The target is the disulfide bond formation protein DsbA from Baekduia soli.

Target sequence: MCTGYGPRTPVDEPRTLTSAPLPGLRDDDHVRGTGELVVMYGDFSCPRCAVVALELAHGGDRVAFRHFALKARHPRAVALARAAEAAALQDAFWAFHDALFSDQGHIDDPHLWQRCATLGLDVARFDADRRSDAVARRVARDLQEGMRAGVTATPALLRPR

Starting binder: EMILEYDKDSKYEPLLSWSVETLKEIVKEEFPELKTKKEVDEMVEEIIKNYEKHKEEAKKLNQ

Predicted structure:
């Protein structure tokens, strides 16, 4: 398969406006609300993300949240994203999302377990799920898709049009 | 078709604050399937091009 890097065969023109589109809504996105769609790329350890996510929670938008957790730069970010996905497997993504953003001073593992208990989640299942390959792949997928498409900071807000 | 929301005076504006060399390091870490310097460099170029294009599109829509 030729790309733009091999011999110039089907297209003999330089790359001009080729860019990946910003990723639209997916069937497995975490979504709440009923208004105009906004997709937020965020990091639960980022203070600016907390401000924006809570503003969106009180607005009239339909909100999807995607992870943008840079493990090389923000070591807790990946652990928090995985925790939220583990909560999602027990139908509690948004409750956990809001709890994390409402209190970013208490994001170590004992506090994550306490949030699970407070929300009535199965703590042993949560602990296993946040370490699972499926959760890891979901968190990595969101980051990789966003970065490839040109998302380079958080928060990033995407709207259809 | 999604657009990046831009507000040049807002805290929401995404900025590429990393040097190109720092972005290469991040790409190596976050895309472990990329095995060669060429693959990493190409991904970095693609990311920067996409970021700049979406930033310019967002500026036009905020007029």

Every structure and outcome here is a computed prediction, not a laboratory measurement.

## Mutant 1

The binder gets proline in place of Glu29, arginine in place of Lys38, aspartate in place of Asn50 and phenylalanine in place of Tyr51. Glu29 forms a salt bridge with target Lys71, Asn50 hydrogen-bonds to the backbone of target Ala20 and Arg148, and Tyr51 lies against target Gly150 and Thr152.

Predicted binding is much weaker. Asp50 pairs with target Arg148 and Phe51 reaches target Met147, but the original salt bridge and hydrogen bonds disappear as the binder shifts. Proline may also distort the first helix.

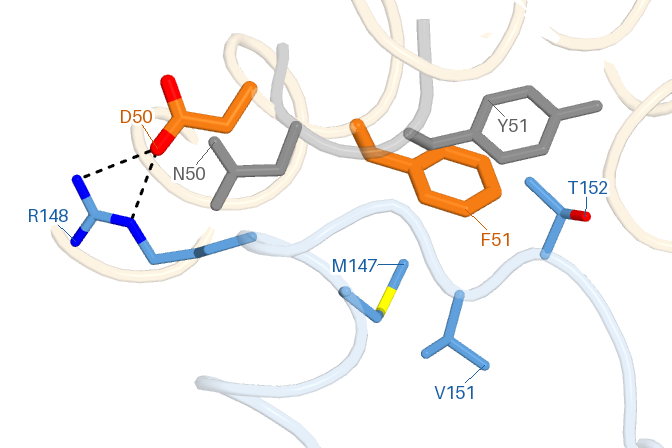
Aspartate in place of Asn50 and phenylalanine in place of Tyr51 near target Met147, Arg148 and Thr152, with old side chains gray, new ones orange and target residues blue. These views use one predicted model apiece and draw its polar contacts as dashes; only those that persist from model to model count as bonds in the text.

## Mutant 2

This mutant has tyrosine in place of Pro14, a loop residue grazing target Ala153, and aspartate in place of Glu46, which brushes target Arg15 and Arg148.

It is predicted to bind better and becomes the incumbent. Tyr14 nestles among target Phe68, Leu70, Arg73, Ala153 and Thr154, while Asp46 forms a salt bridge with target Arg15. The ring probably covers surface that proline cannot reach, though either change could contribute.

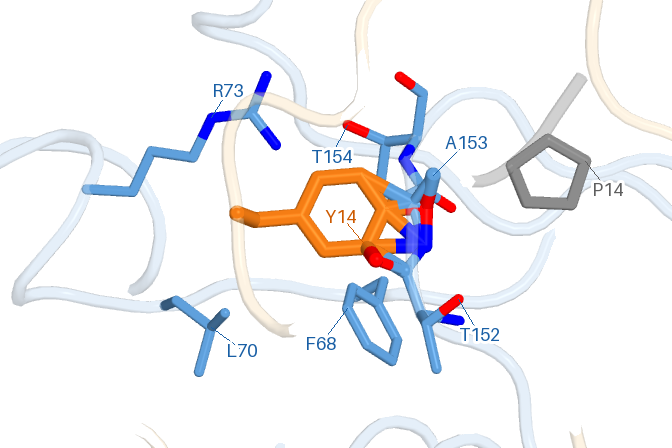
Tyrosine in place of Pro14, with target Phe68, Leu70, Arg73 and Ala153.

## Mutant 3

The changes are leucine in place of Met2, tryptophan in place of both Tyr6 and Asn50, and tyrosine in place of Lys49. Met2, on the binder's strand, touches target Leu22, Gly24 and Leu158 through Pro160. Tyr6 and Asn50 make hydrogen bonds to the target.

The set is predicted to be damaging. Tyr49 and Trp50 find target Leu17, but the binder moves, those hydrogen bonds go, and Leu2 misses target Leu22 and Gly24. Branched leucine may lack methionine's reach.

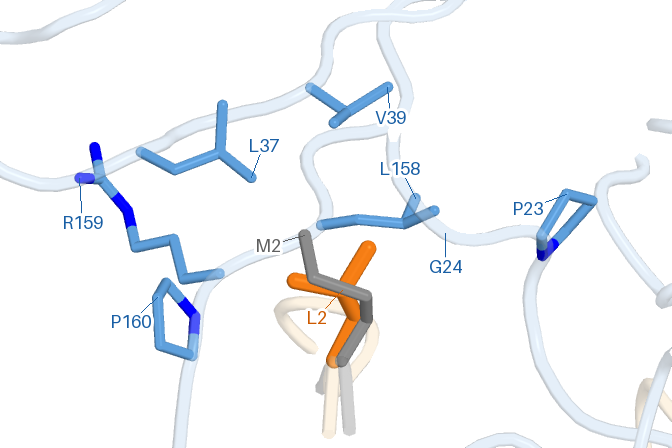
Leucine in place of Met2, with target Gly24, Val39 and Leu158.

## Mutant 4

Here the binder carries valine in place of Leu16, which rests on target Thr152, and alanine in place of Glu45, a salt-bridge partner of target Arg15.

Predicted affinity decreases sharply. Neither shorter side chain keeps a steady contact, and the binder's position changes. Losing a nonpolar contact and a charge pair together plausibly loosens the fit.

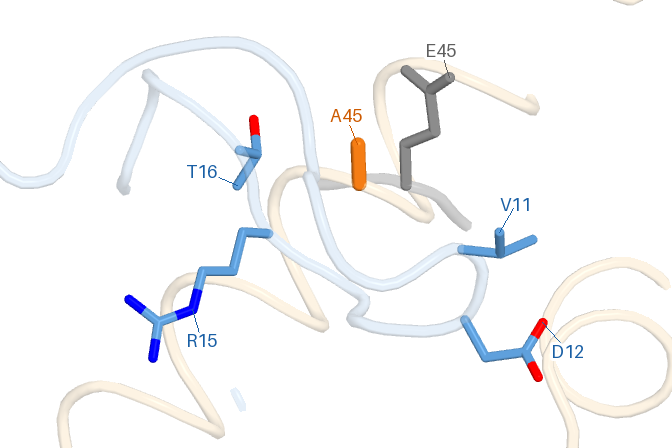
Alanine in place of Glu45, near target Arg15.

## Mutant 5

This mutant puts phenylalanine in place of both Tyr6 and Trp18, aspartate in place of Tyr12 and asparagine in place of His54. Tyr6 hydrogen-bonds to target Thr152, Tyr12 touches target Ala153, and Trp18 meets target Ala72 and Arg73. His54 contacts target Leu22 and the backbone of Ala20 and Ala149.

The combination is predicted to be advantageous and is carried forward. With the binder repositioned, Asp12 pairs with target Arg73, Phe18 stays on target Ala72, and Asn54 keeps target Leu22 and Ala149. The new salt bridge may outweigh the loss of steady contact at binder position 6.

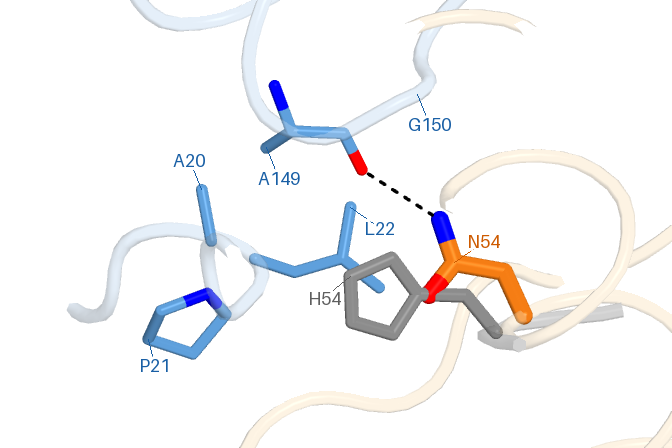
Asparagine in place of His54, with target Ala20, Leu22 and Ala149.

## Mutant 6

The binder receives valine in place of Leu4, arginine in place of Tyr14, lysine in place of Leu16 and serine in place of Glu30. Leu4, Leu16 and Glu30 touch target Ala156, Thr152 and Leu143, respectively. Tyr14 now hydrogen-bonds to target Asp43 from its pocket.

The mutant is predicted to bind far worse. The pose shifts, Lys16 loses its contact, and Arg14 sits close to target Arg73, where like charges probably repel.

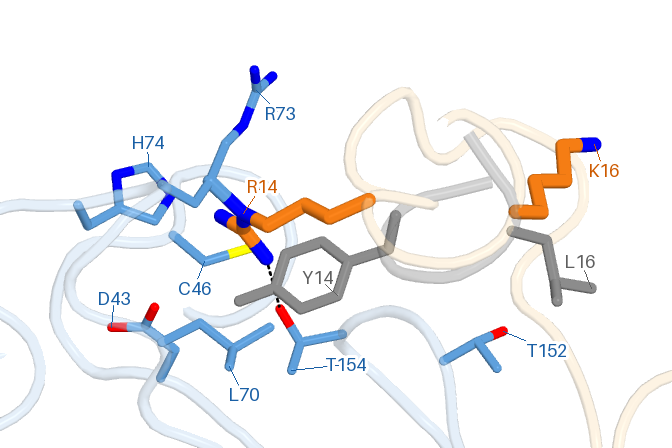
Arginine in place of Tyr14 and lysine in place of Leu16, with target Asp43, Arg73 and Thr152.

## Mutant 7

Arginine in place of Tyr14 returns, with asparagine in place of Ile3, glycine in place of Asp7 and serine in place of Tyr51. Tyr14 fills its pocket, Ile3 leans on target Arg161, Asp7 pairs with target Arg48, and Tyr51 covers target Gly150 and Thr152.

Predicted binding is weaker. In an altered pose, Asn3 retains a backbone bond to target Arg159, but Arg14 only skims the target and the salt bridge is gone. Both losses probably matter.

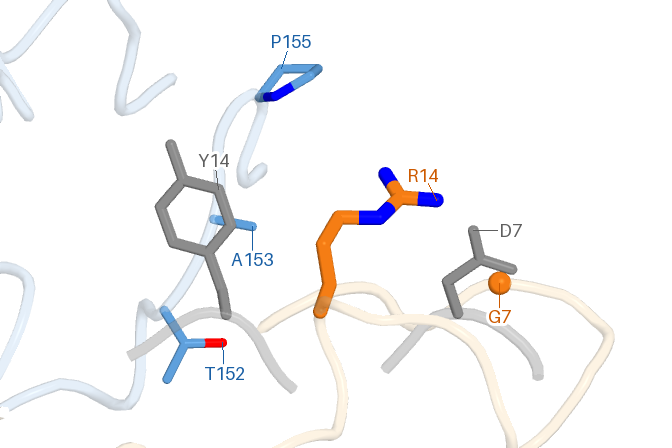
Arginine in place of Tyr14 and glycine in place of Asp7, with target Thr152, Ala153 and Pro155.

## Mutant 8

The changes are threonine in place of Leu15, valine in place of Glu42, leucine in place of Asp46 and glutamate in place of Asn50. Leu15 touches target Phe68, Leu70, Met147 and Thr152, Asp46 grazes target Leu17, and Asn50 bonds to the backbone of target Arg148.

This is predicted to be very harmful. The binder cannot be placed reliably, so new contacts and the cause remain uncertain.

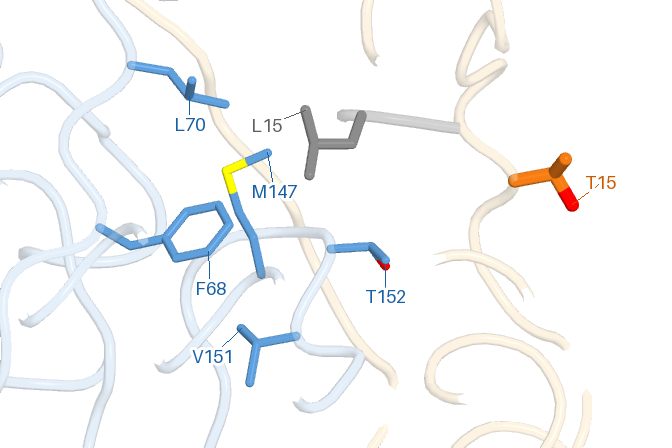
Threonine in place of Leu15, overlaid on the earlier pose near target Phe68, Leu70 and Met147.

## Mutant 9

This mutant has phenylalanine in place of Met2 and tyrosine in place of Glu5. Met2 lies among target Leu22, Gly24, Val39 and Leu158, and Glu5 forms a salt bridge with target Arg159.

Predicted affinity decreases greatly. Phe2 misses target Gly24 and Val39, Tyr5 trades the salt bridge for a hydrogen bond, and the binder shifts, pulling its Tyr14 off target Phe68, Leu70 and Arg73. A rigid ring may fit poorly where methionine can bend.

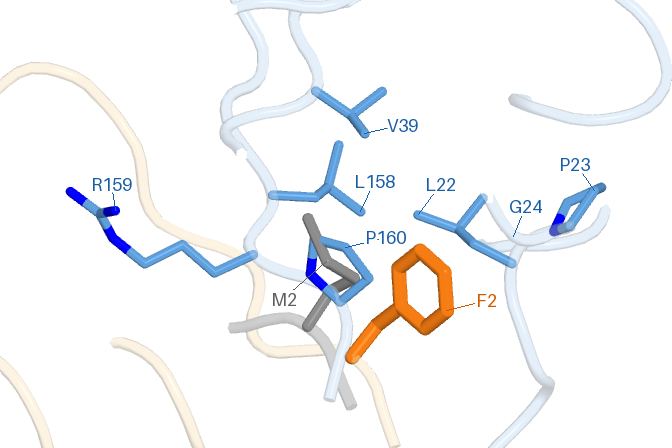
Phenylalanine in place of Met2, with target Leu22, Gly24 and Val39.

## Mutant 10

The binder takes phenylalanine in place of Tyr14, methionine in place of Leu16 and threonine in place of Asn54. The old residues bond to target Asp43, touch target Thr152 and bond to target Ala149, respectively.

Predicted binding is far weaker. Although the pose moves, Phe14 and Met16 preserve the packing. However, Phe14 has no hydroxyl for target Asp43, and Thr54 only brushes target Gly150, suggesting that the missing hydrogen bonds matter.

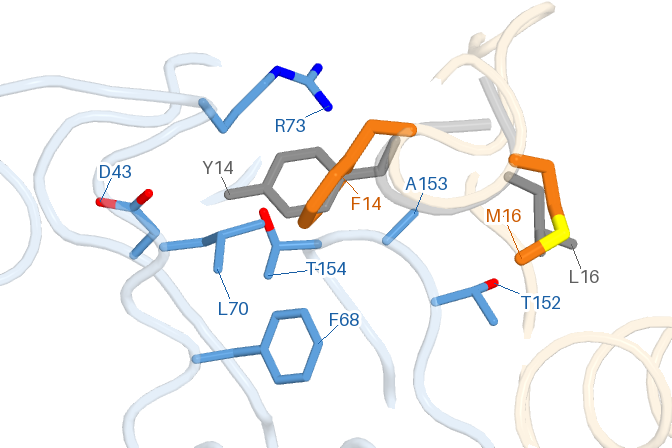
Phenylalanine in place of Tyr14 and methionine in place of Leu16, with target Asp43, Phe68 and Thr152.

## Mutant 11

Here there is glutamine in place of Glu1, glutamate in place of Leu15, and isoleucine in place of both Glu30 and Leu61. Glu1 pairs with target Arg161, which Leu61 grazes. Leu15 covers the patch around target Leu70, and Glu30 touches target Leu143.

The changes are predicted to be tolerated, with no clear gain, so the incumbent stays. Glu15 makes no steady contact, and binder Tyr14 loses several. Possibly in compensation, Ile30 adds target Met147, Ile61 settles on target Arg161, and binder Phe18 gains target Leu70 and Arg73.

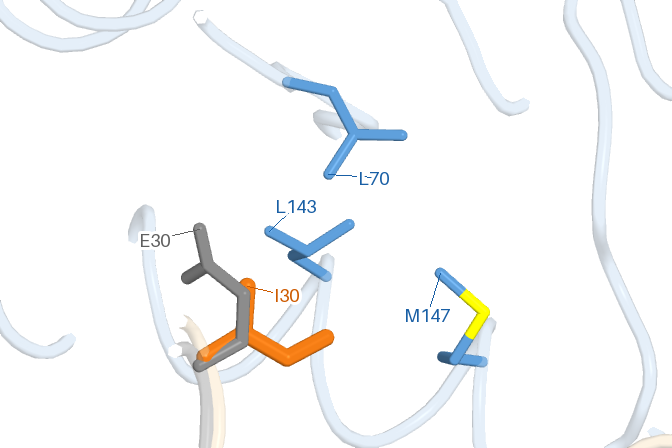
Isoleucine in place of Glu30, with target Leu70, Leu143 and Met147.

## Mutant 12

This mutant carries aspartate in place of Glu5, glutamine in place of Glu13 and tryptophan in place of Leu16. Glu5 pairs with target Arg159, Glu13 skims target Thr152, and Leu16 rests on it.

It is predicted to bind worse. Asp5 keeps the salt bridge and Gln13 bonds to the backbone of target Pro155, but Trp16 finds no steady partner. Its bulk may unsettle the loop, since binder Leu15 also leaves target Phe68 and Leu70.

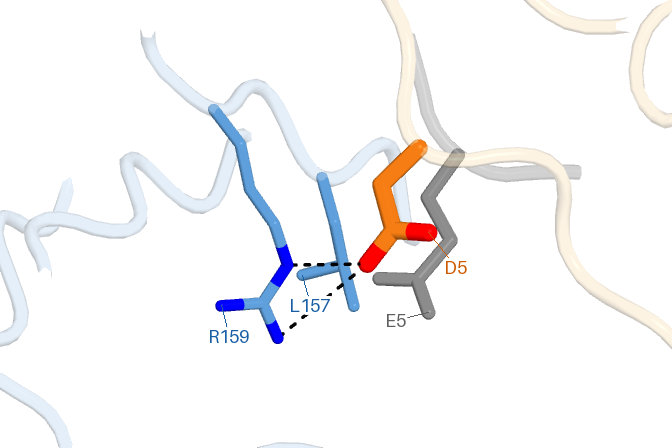
Aspartate in place of Glu5, with target Leu157 and Arg159.

## Mutant 13

The changes are alanine in place of Met2, which fills the site between target Leu22 and Leu158, and aspartate in place of Glu39, which has no steady target contact.

The pair is predicted to be severely damaging. Ala2 hardly reaches the target, Asp39 stays uninvolved, and the binder's second helix loses contacts as the pose shifts. The emptied nonpolar site is the likeliest cause.

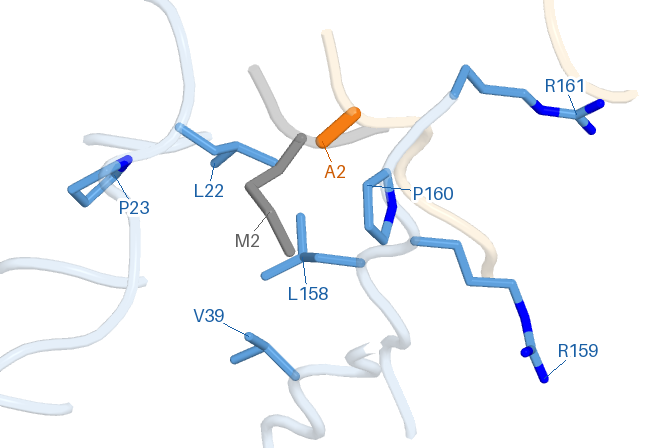
Alanine in place of Met2, with target Leu22, Val39 and Leu158.

## Mutant 14

The binder's loop gets histidine in place of Asp9, aspartate in place of Lys11 and glycine in place of Ser17. None of the old residues steadily touches the target.

Predicted affinity increases, making this the incumbent. His9 lies on target Val51 and Val52. Asp11 touches target Arg48, pairs with Arg73 and makes a backbone bond to Thr154. Binder Ser10 gains hydrogen bonds too, while Gly17 makes no lasting contact. An acid probably suits these arginines better than lysine does.

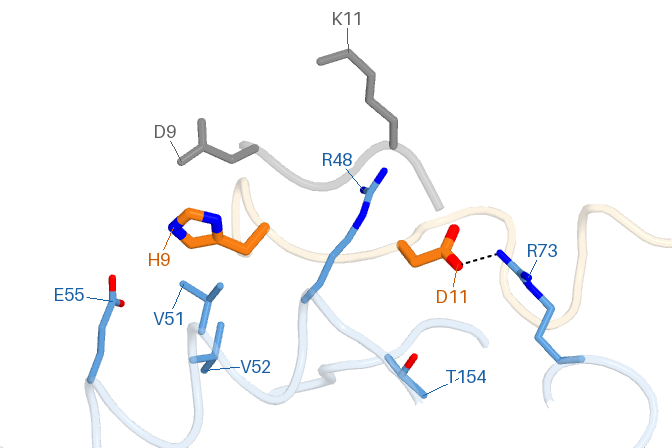
Histidine in place of Asp9 and aspartate in place of Lys11, with target Arg48, Val51, Val52 and Arg73.

## Mutant 15

This mutant has tyrosine in place of both Met2 and Asp46, asparagine in place of Tyr14 and threonine in place of Leu15. Met2 and Tyr14 occupy their pockets, Leu15 touches target Leu70, Met147 and Thr152, and Asp46 bonds to the backbone of target Leu17.

It is predicted to bind much worse. Tyr2 packs extensively and Tyr46 meets target Ala20, but the binder shifts and Asn14 and Thr15 largely let go. These small polar side chains probably cannot hold the loop down.

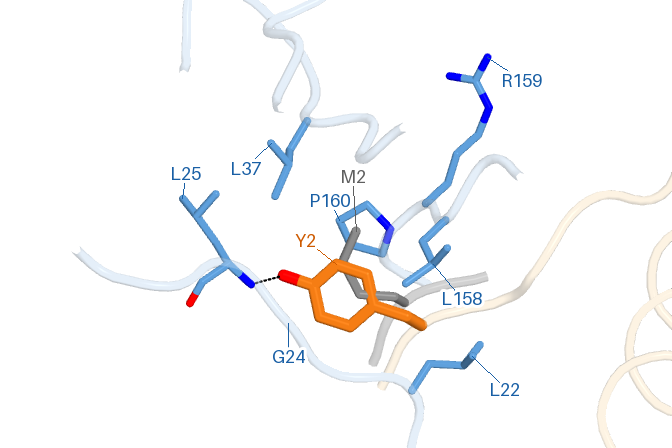
Tyrosine in place of Met2, with target Leu22, Leu25 and Leu158.

## Mutant 16

The binder gets leucine in place of Ser10, which hydrogen-bonds to target Arg48 and Pro155, and arginine in place of Asn54, which contacts target Leu22 and Ala149.

The pair is predicted to be highly harmful. Arg54 keeps those contacts and adds a backbone partner in target Ala20. Leu10 touches only target Ala153, and binder His9 leaves target Val51, so disruption of the loop seems the likelier cause.

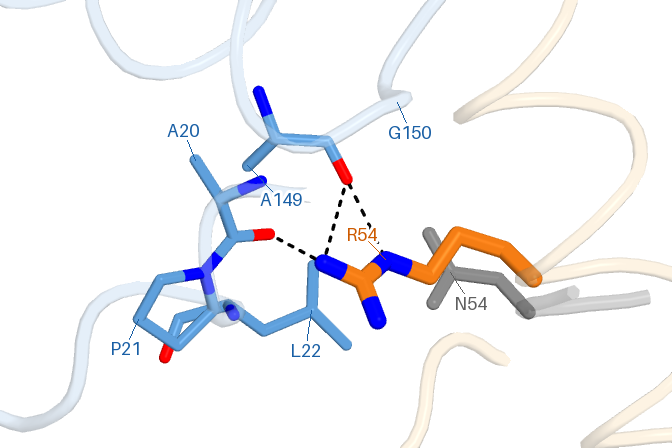
Arginine in place of Asn54, with target Ala20, Leu22 and Ala149.

## What the target wants

The best design is mutant 14, which also carries the changes of mutants 2 and 5. It is predicted to bind far better than the starting binder, with a confidently modelled interface.

Final binder: EMILEFDKHSDDEYLLGFSVETLKEIVKEEFPELKTKKEVDEMVEDIIKNYEKNKEEAKKLNQ

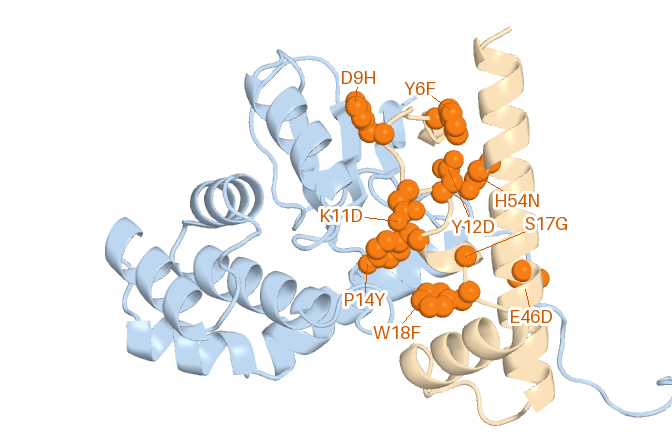
The final complex, with the target pale blue, the binder pale orange and side chains that differ from the start as orange spheres.

The predictions favor a binder strand paired with target Leu157 to Arg161, with flexible, nonpolar methionine at binder position 2 and an acid at 5. In the loop, they favor histidine at 9 against the target's valines, small polar serine at 10, acids near target Arg73, and leucine at 16. Tyrosine at 14 supplies both a ring for the pocket and a hydroxyl for target Asp43. On the second helix, asparagines at 50 and 54 suit the target's exposed backbone at Arg148 and Ala149.

The predictions argue against positive charge beside target Arg73, bulk at binder position 10, and replacing binder Met2, Tyr14 or Leu16. Every mutant combines changes, so these preferences for individual positions remain inferences.